# Fitting a minibinder to Hemolysin A

The site on Hemolysin A from Bacillota posed a mixed chemical problem: a binder had to cover aromatic side chains while accommodating the charges and polar loop backbone around them. A 94-residue helical minibinder faced this surface mainly through its first and third helices. All structures and effects on binding described here were computed, not measured.

Target sequence: MRLDSFITEKFNLKSRTYANRIIKDGLVSVDSKTVTQPSKEIIGTEVVELIKKEAFASFGGEKLKKAIEHFNISVTNKFCVDIGCSNGGFTDCLLKNGASKVIAVDVGECALPNELLCDSRVSFIKFNARNLSLDQTKNPADFVCLDCSFISLKLLLKPVCDVLKEGREAVLLIKPQFEVGKKALSKNGIVTDKKAEEFAVVSIEEFAKNIGFIICGITESPKKDTDKNTEYLLYVKKKTHAIC

Starting binder: GDDDEAEIEELMDLMQAALEEPNEASLQALLDMYRRIDDDPGGLAGFFLAQYGDFRTHLQERLDAAEERGASPEEIRALRRMIAASDALHRRHQ

Co-folded model of the target and the binder:
Amino acid sequence: MRLDSFITEKFNLKSRTYANRIIKDGLVSVDSKTVTQPSKEIIGTEVVELIKKEAFASFGGEKLKKAIEHFNISVTNKFCVDIGCSNGGFTDCLLKNGASKVIAVDVGECALPNELLCDSRVSFIKFNARNLSLDQTKNPADFVCLDCSFISLKLLLKPVCDVLKEGREAVLLIKPQFEVGKKALSKNGIVTDKKAEEFAVVSIEEFAKNIGFIICGITESPKKDTDKNTEYLLYVKKKTHAIC
Amino acid sequence: GDDDEAEIEELMDLMQAALEEPNEASLQALLDMYRRIDDDPGGLAGFFLAQYGDFRTHLQERLDAAEERGASPEEIRALRRMIAASDALHRRHQ
């Protein structure tokens, strides 16, 4: 029997096409060896397992890992909110760094992998972050991280302030491609006007200060491909007695 | 100027809506915007190209998750068509 057919049955996967993809991605072992050939013959005596990820669920986790290491942030035993969770890279990173609870928020239907959904520390909320408040999180968070696309971060700073506990920290992705005008973009949508990029970053920092944040640091986010826009990890703290 | 910012905001809003509620209505709104980009590419085509990689990744993640949980045929069809239309627009303008 082909490996892809075998694991589809064994693990009750939705399709052989999905099974084929996870085998090619290196997520399946046969007798403790990773096998990437979906057509591998399985006779039924082999030990076939889904490989637990040693890395984060997505590249997004590497972004937050850099922020945690660079800014020396601790999330150990903290209640965290992950805004724009997507397939769970930030959520996974928080759990691996000892968060006690994560509320994962996304505008779309849940895309978190089963490993994260089955973790008792994780709850998912389908919600538009523009309107996020304590009504959804119930309690103020000890830490907030945010990675949202297709929206200006300026629209999200107040919701972050509203759900974050006073004196506590947040890490926010600045994505200049969502903050600059058309003239600052190349034909391929890369931000080519360095001054416009710098002004967009400074504008976000000033907006955050006006909302009630202290700017604690900024660094470049790692990126998977060199042909993508540079993004920035903004590290902030909510002022004591901030008026959101 | 202001018209340029409004069109970018409109495209971003449509991309958000597509991820929030992938259905026939959000698909049609996205397709209507894509026709506008084809008819008068300008800076909006460049902005779409900037967003295409991230947008396609988000759509694919939603599609994979929707298939895994057994979502409605309408949701799955909408996501597949959004991906196909986005891929086609990308090919036409790069």

Each variant was compared with its parent, the best design up to that point. Target residues are marked as such, and all others belong to the binder.

## Variant 1

Glu20 to Trp replaced a helix 1 residue that touched target Val107 and hydrogen-bonded through its backbone to target Lys126. The variant's predicted binding fell far short of the parent's. Trp kept these contacts and reached target Phe127 and Asn128, but neighbouring Glu21 lost its salt bridge to target Lys126, a cost the extra packing may not have repaid.

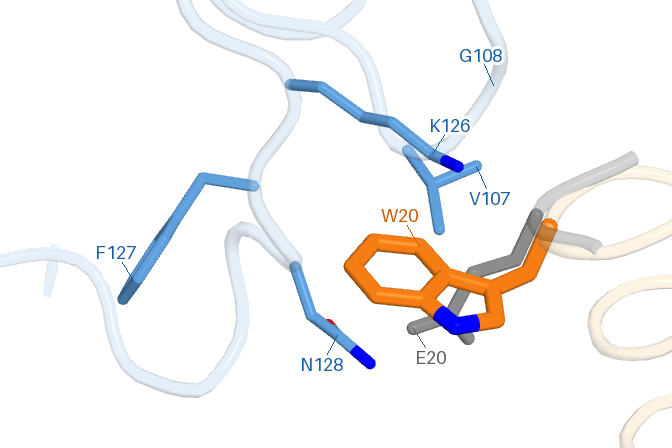
Glu20 (gray) to Trp (orange), with target Val107, Lys126, Phe127 and Asn128 in blue. These views use one predicted model apiece and draw its polar contacts as dashes; a bond that most other predictions lack is treated as absent in the text.

## Variant 2

Leu19 to Thr, Arg62 to Leu and Arg69 to Ile replaced residues that met target Phe150, Asp106 and Glu109, respectively. I read the prediction as a large loss for binding. No reliable complex emerged, though removing positive charges beside acidic target residues was a plausible cause.

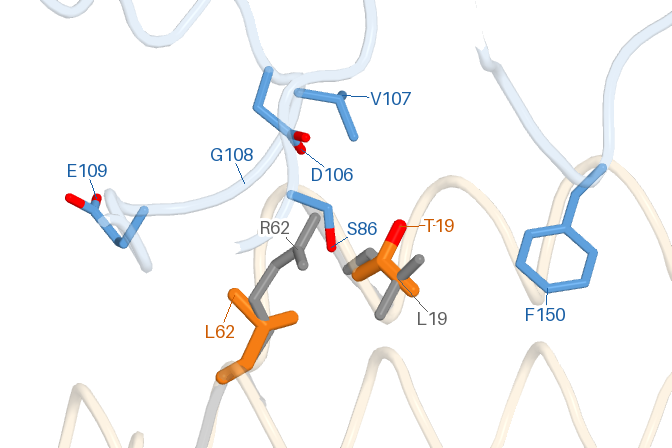
Arg62 to Leu and Leu19 to Thr, laid onto the parent's pose, with target Asp106, Glu109 and Phe150.

## Variant 3

Glu20 to Ile, beside target Val107, came with Gly46 to Asp, Gln51 to His and Phe55 to Tyr in helix 3. Gly46 had skimmed the loop around target Lys187, while Gln51 and Phe55 lay against target Phe150. Built into the parent, the set was predicted to loosen binding greatly. The binder could not be placed with confidence, so contacts offered no explanation.

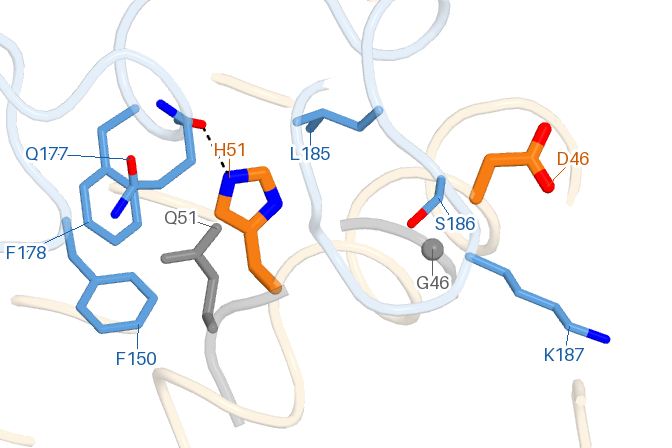
Gln51 to His and Gly46 to Asp, with target Phe150, Phe178 and Lys187.

## Variant 4

Arg62 to Glu, Ala65 to Gly and Glu75 to Arg altered, in turn, a salt bridge to target Asp106, packing against target Ala111 and a faint contact with target Glu109. Here the substitutions lowered predicted binding. Arg75 paired with target Glu109, but this apparently did not offset the lost bridge at position 62 and packing at 65.

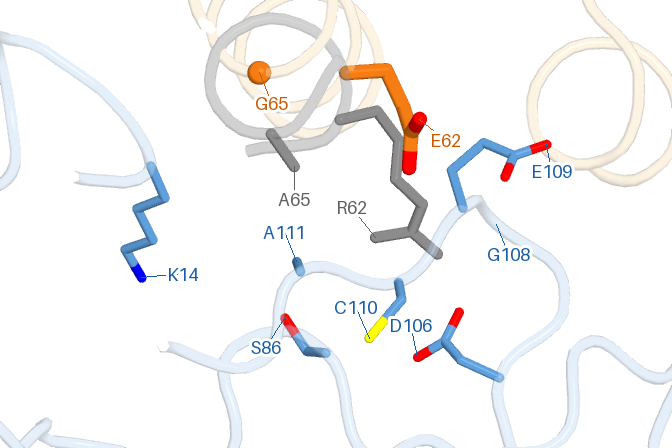
Arg62 to Glu and Ala65 to Gly, with target Asp106, Glu109 and Ala111.

## Variant 5

Glu20 to Leu, Asp64 to Glu and Glu75 to His changed residues that touched target Val107, paired with target Arg21 and grazed target Glu109, respectively. In modelled binding, the variant was far inferior to the parent. Glu64 kept the salt bridge and reached target Thr17 and Tyr18, while distant Met12 left target Phe178, suggesting an unfavourable shift of the binder.

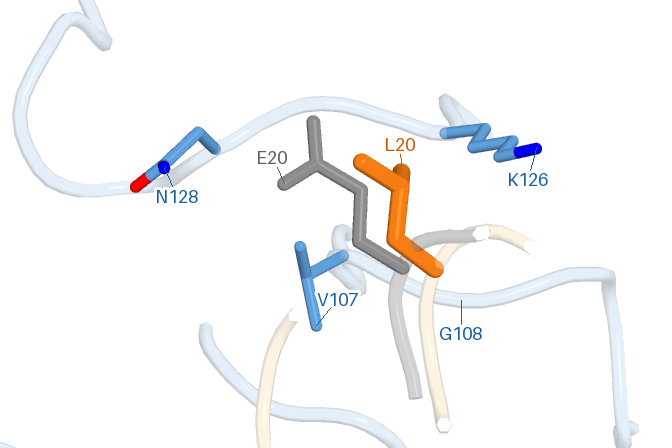
Glu20 to Leu, with target Val107 and Lys126.

## Variant 6

Leu19 to Tyr and His58 to Tyr changed neighbours of target Phe150. They came with Glu21 to Arg, at the salt bridge to target Lys126, and His93 to Tyr, near target Lys187. Per the model, the set probably impaired recognition severely. Tyr19 and Tyr58 left target Phe150, and positions 21 and 62 lost their salt bridges. Any of these losses could have contributed.

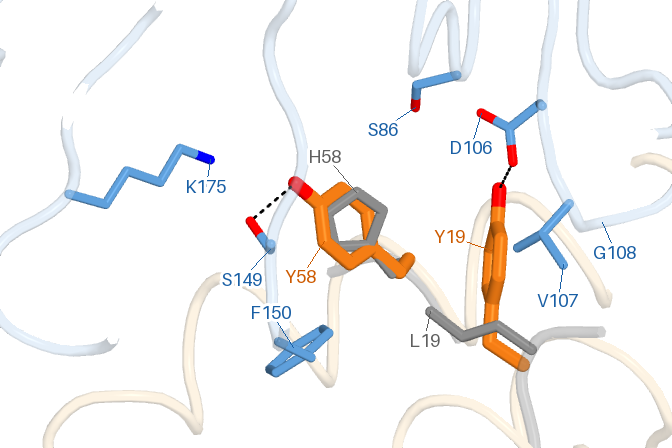
Leu19 to Tyr and His58 to Tyr, with target Ser86, Val107 and Phe150.

## Variant 7

Ala65 to Trp enlarged a helix 3 residue resting against target Ala111. In predicted binding, the variant underperformed the parent by a wide margin. It had no dependable bound arrangement, perhaps because a space suited to a methyl group could not hold an indole.

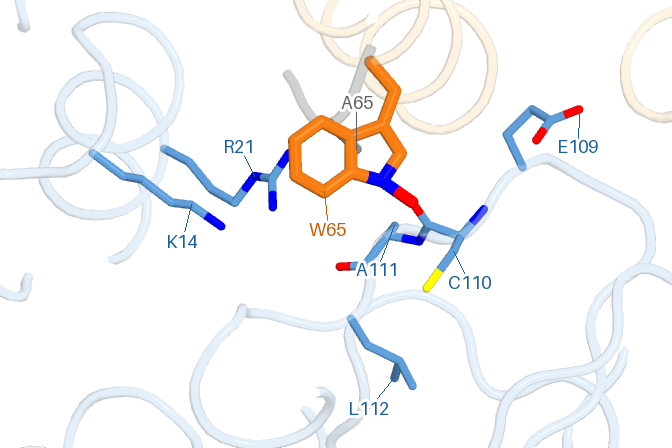
Ala65 to Trp, with target Glu109, Cys110 and Ala111.

## Variant 8

His58 to Met replaced a helix 3 ring lying against target Phe150. As I saw it, the computed result was a loss for binding. Met still touched that residue, but Asp54 no longer did, and Leu49 left target Asn188. A flexible chain may have supported the surrounding packing less well than the compact ring.

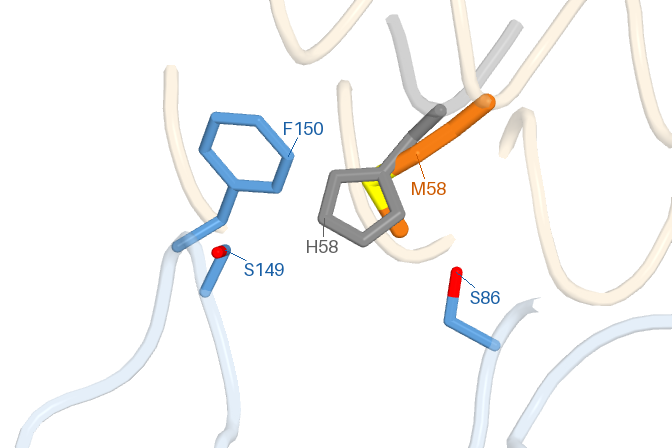
His58 to Met, with target Ser86, Ser149 and Phe150.

## Variant 9

Phe47 to His changed a helix 3 residue that leaned on target Leu185. Introduced into the parent, it was predicted to tighten binding greatly. His kept that contact, reached target Gly181 and Lys182, and hydrogen-bonded to the backbone of target Val180, while Asp54 gained a hydrogen bond to target Ser149. The smaller, polar ring probably satisfied loop backbone that Phe could not. This variant became the parent.

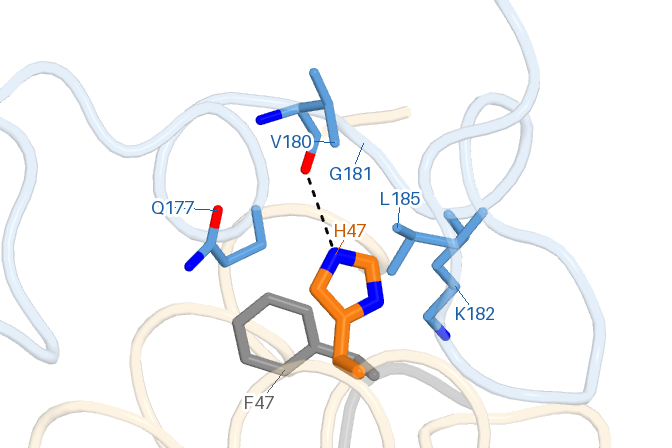
Phe47 to His, with target Val180, Gly181, Lys182 and Leu185.

## Variant 10

Gln51 to Glu and Phe55 to Tyr altered residues covering target Phe150, and Glu61 to Gly removed a side chain hydrogen-bonded to target Ser86 and Asn87. Here predicted binding dropped sharply. Glu51 and Tyr55 retained their aromatic partners, so the lost hydrogen bonds or the added polarity beside the rings may have been responsible.

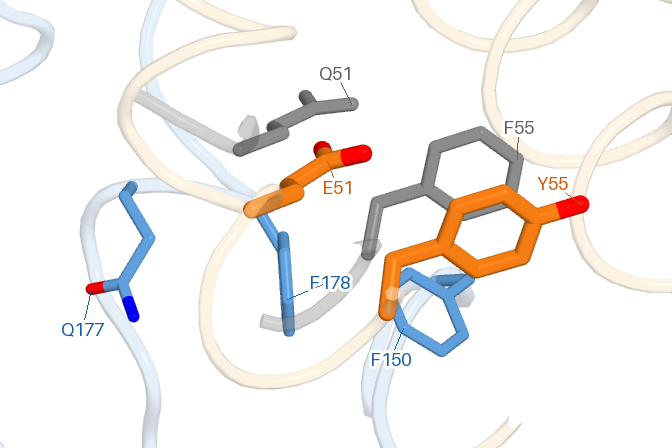
Gln51 to Glu and Phe55 to Tyr, with target Phe150 and Phe178.

## Variant 11

Glu7 to Phe and Glu21 to Asp changed the salt-bridge partners of target Lys182 and Lys126, while Ala50 to Val enlarged a residue against target Leu185 and Gly189. The computed result presumably made this a much poorer binder than the parent. Val50 stayed in contact, but Phe7 and Asp21 held no lasting partner, and Asp4 released target Lys182. Lost charge pairing was a likely cause.

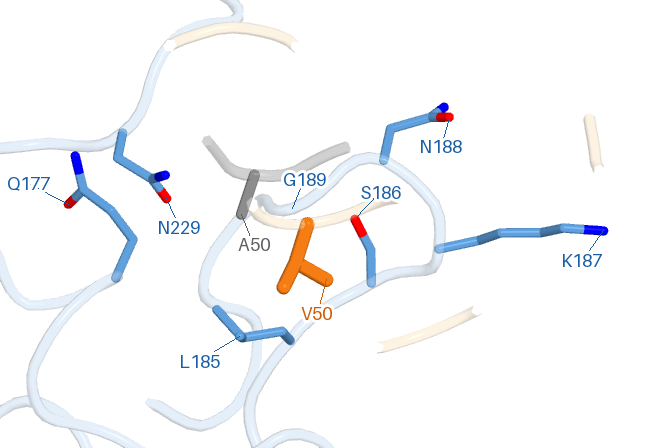
Ala50 to Val, with target Leu185, Asn188 and Gly189.

## Variant 12

Gly46 to Ala, Phe55 to Ile and Glu68 to Arg all lay in helix 3. Phe55 had contacted target Phe150, whereas Gly46 only brushed the loop around target Lys187, and Glu68 scarcely reached target Asn114. Per the model, the set probably enhanced recognition.

Ala46 settled against target Leu185 and Lys187, Ile55 stayed on target Phe150, and Arg68 hydrogen-bonded to the backbone of target Ala111. Asp54 also bonded to target Gln177. Firming up marginal contacts may have helped, though no substitution was tested alone. All were carried forward.

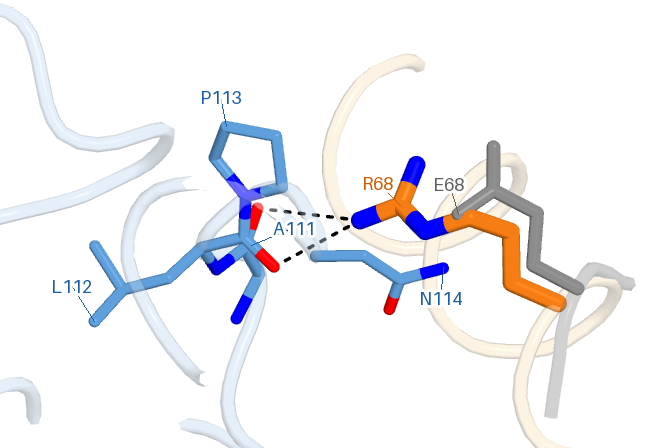
Glu68 to Arg, with target Ala111 and Asn114.

## Variant 13

Ile8 to Gln, Glu20 to Ala, Leu49 to Met and Arg68 to Met replaced residues contacting target Lys182, Val107, Asn188 and Ala111, respectively. In predicted binding, the variant outperformed the parent. Gln8 hydrogen-bonded to the backbone of target Val180, Met68 lay against target Tyr18, and Ala20 and Met49 kept their predecessors' contacts. Together these may have outweighed the salt bridges lost by Asp4 and Asp13. This variant became the parent.

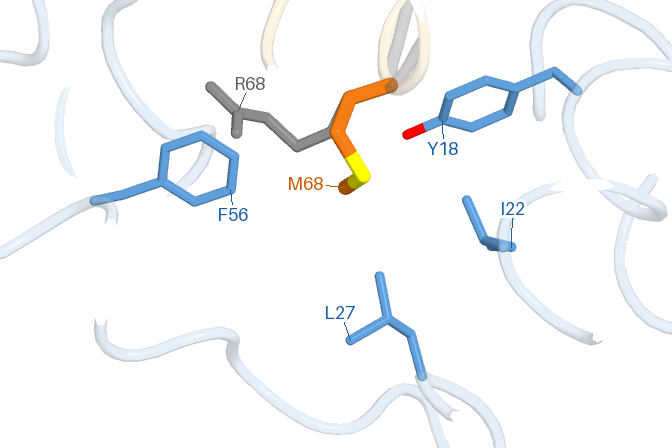
Arg68 to Met, with the old binder laid onto the new pose beside target Tyr18 and Ile22.

## Variant 14

Gln8 to Val, Asp54 to Leu and Glu61 to Ser each changed a hydrogen-bonding residue. Gln8 had engaged target Val180, Asp54 target Ser149 and Gln177, and Glu61 target Ser86 and Asn87. I took the prediction as a major loss for binding. Those bonds vanished, which probably cost more than Leu54 gained by removing a negative charge near target Glu231.

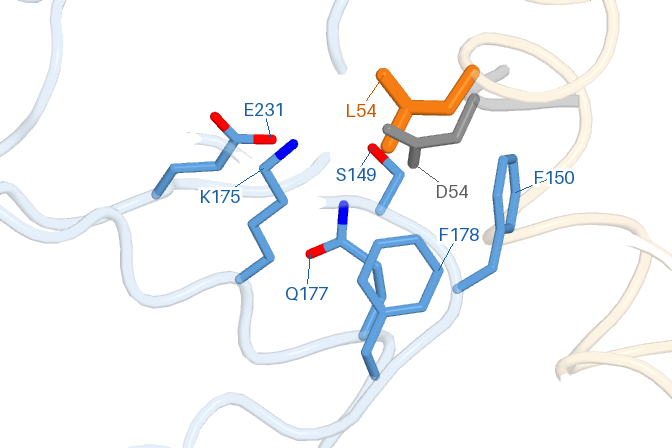
Asp54 to Leu, with target Ser149, Phe150, Gln177 and Glu231.

## Variant 15

His58 to Trp enlarged a ring that, in this parent, touched target Phe150 and hydrogen-bonded to target Ser149. Placed in the parent, it loosened modelled binding. Trp retained these interactions and added packing against target Ser86 and Ser149, so the contacts did not explain the decline.

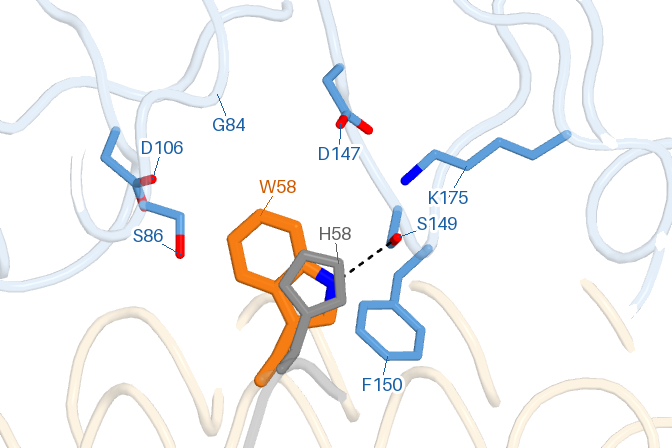
His58 to Trp, with target Ser86, Ser149 and Phe150.

## Variant 16

Gln8 to Met, Gln51 to Leu, Ile55 to Phe and Met68 to Glu came together. Gln8 had bonded to target Val180, Gln51 and Ile55 had covered target Phe150, and Met68 had touched target Tyr18. Here the substitutions lowered computed binding. Met8 reached target Phe178 and positions 51 and 55 kept their packing, but Glu68 left target Tyr18 and positions 8 and 54 lost their hydrogen bonds. Added hydrophobicity seemed a poor exchange.

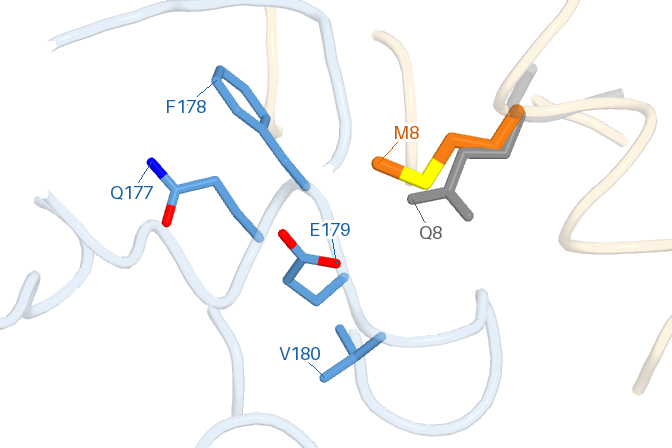
Gln8 to Met, with target Phe178 and Val180.

## Variant 17

Gln8 to Tyr, Met15 to Val and Ala20 to Glu changed helix 1 residues that met target Val180, Phe150 and Val107, respectively. In expected binding, the variant was inferior to the parent. Tyr8 touched target Phe178 and bonded to the backbone of target Gln177, while Val15 and Glu20 kept the earlier contacts. Asp54 and His58 lost hydrogen bonds to target Gln177 and Ser149, respectively, which may have accounted for the drop.

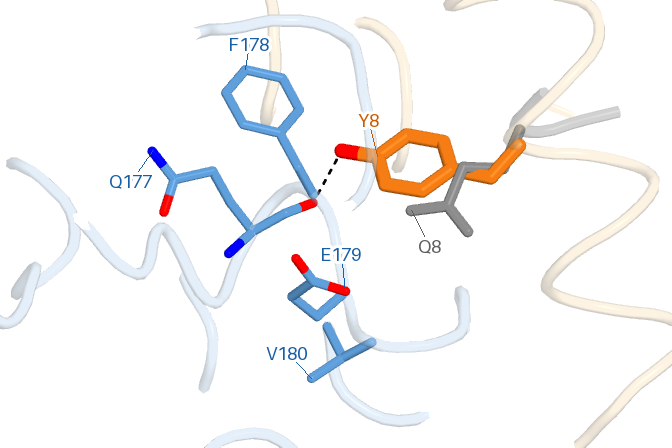
Gln8 to Tyr, with target Gln177, Phe178 and Val180.

## The final design

Variant 13 was the best overall, with a confidently modelled interface and far better predicted binding than the start. It carried Ile8 to Gln, Glu20 to Ala, Gly46 to Ala, Phe47 to His, Leu49 to Met, Phe55 to Ile and Glu68 to Met.

Final binder: GDDDEAEQEELMDLMQAALAEPNEASLQALLDMYRRIDDDPGGLAAHFMAQYGDIRTHLQERLDAAEMRGASPEEIRALRRMIAASDALHRRHQ

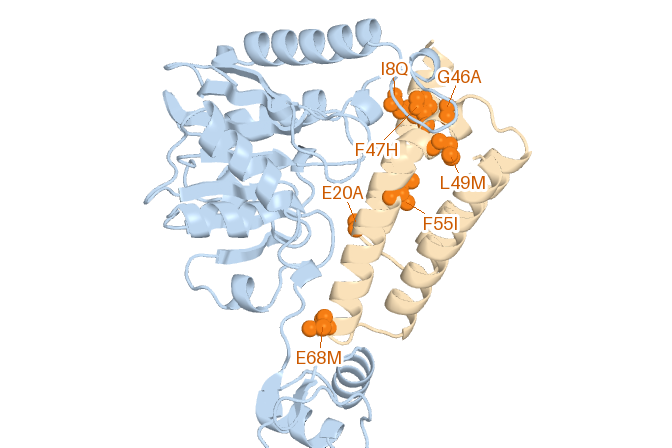
The final complex, with the target pale blue, the binder pale orange and side chains that differ from the start as orange spheres.

## What this target wanted

The predictions favoured a largely nonpolar cover over target Phe150, formed by Met12, Met15, Leu19 and Ile55 and edged by Gln16, Gln51, Asp54 and His58. At position 58, His did better than either Met or Trp.

Around this patch they favoured hydrogen-bonding side chains. His47, beside the loop holding target Val180, was the only gain traced to a single substitution, although Gln8 supplied the bond to that backbone in the final model. Support for Gln8, Asp54 and Glu61, and for the salt bridges from Glu21 to target Lys126 and Arg62 to target Asp106, came from combined changes and was less certain.

The predictions argued against Trp at positions 20 and 65, where the final design had Ala, and generally against trading an established polar network for hydrophobic bulk.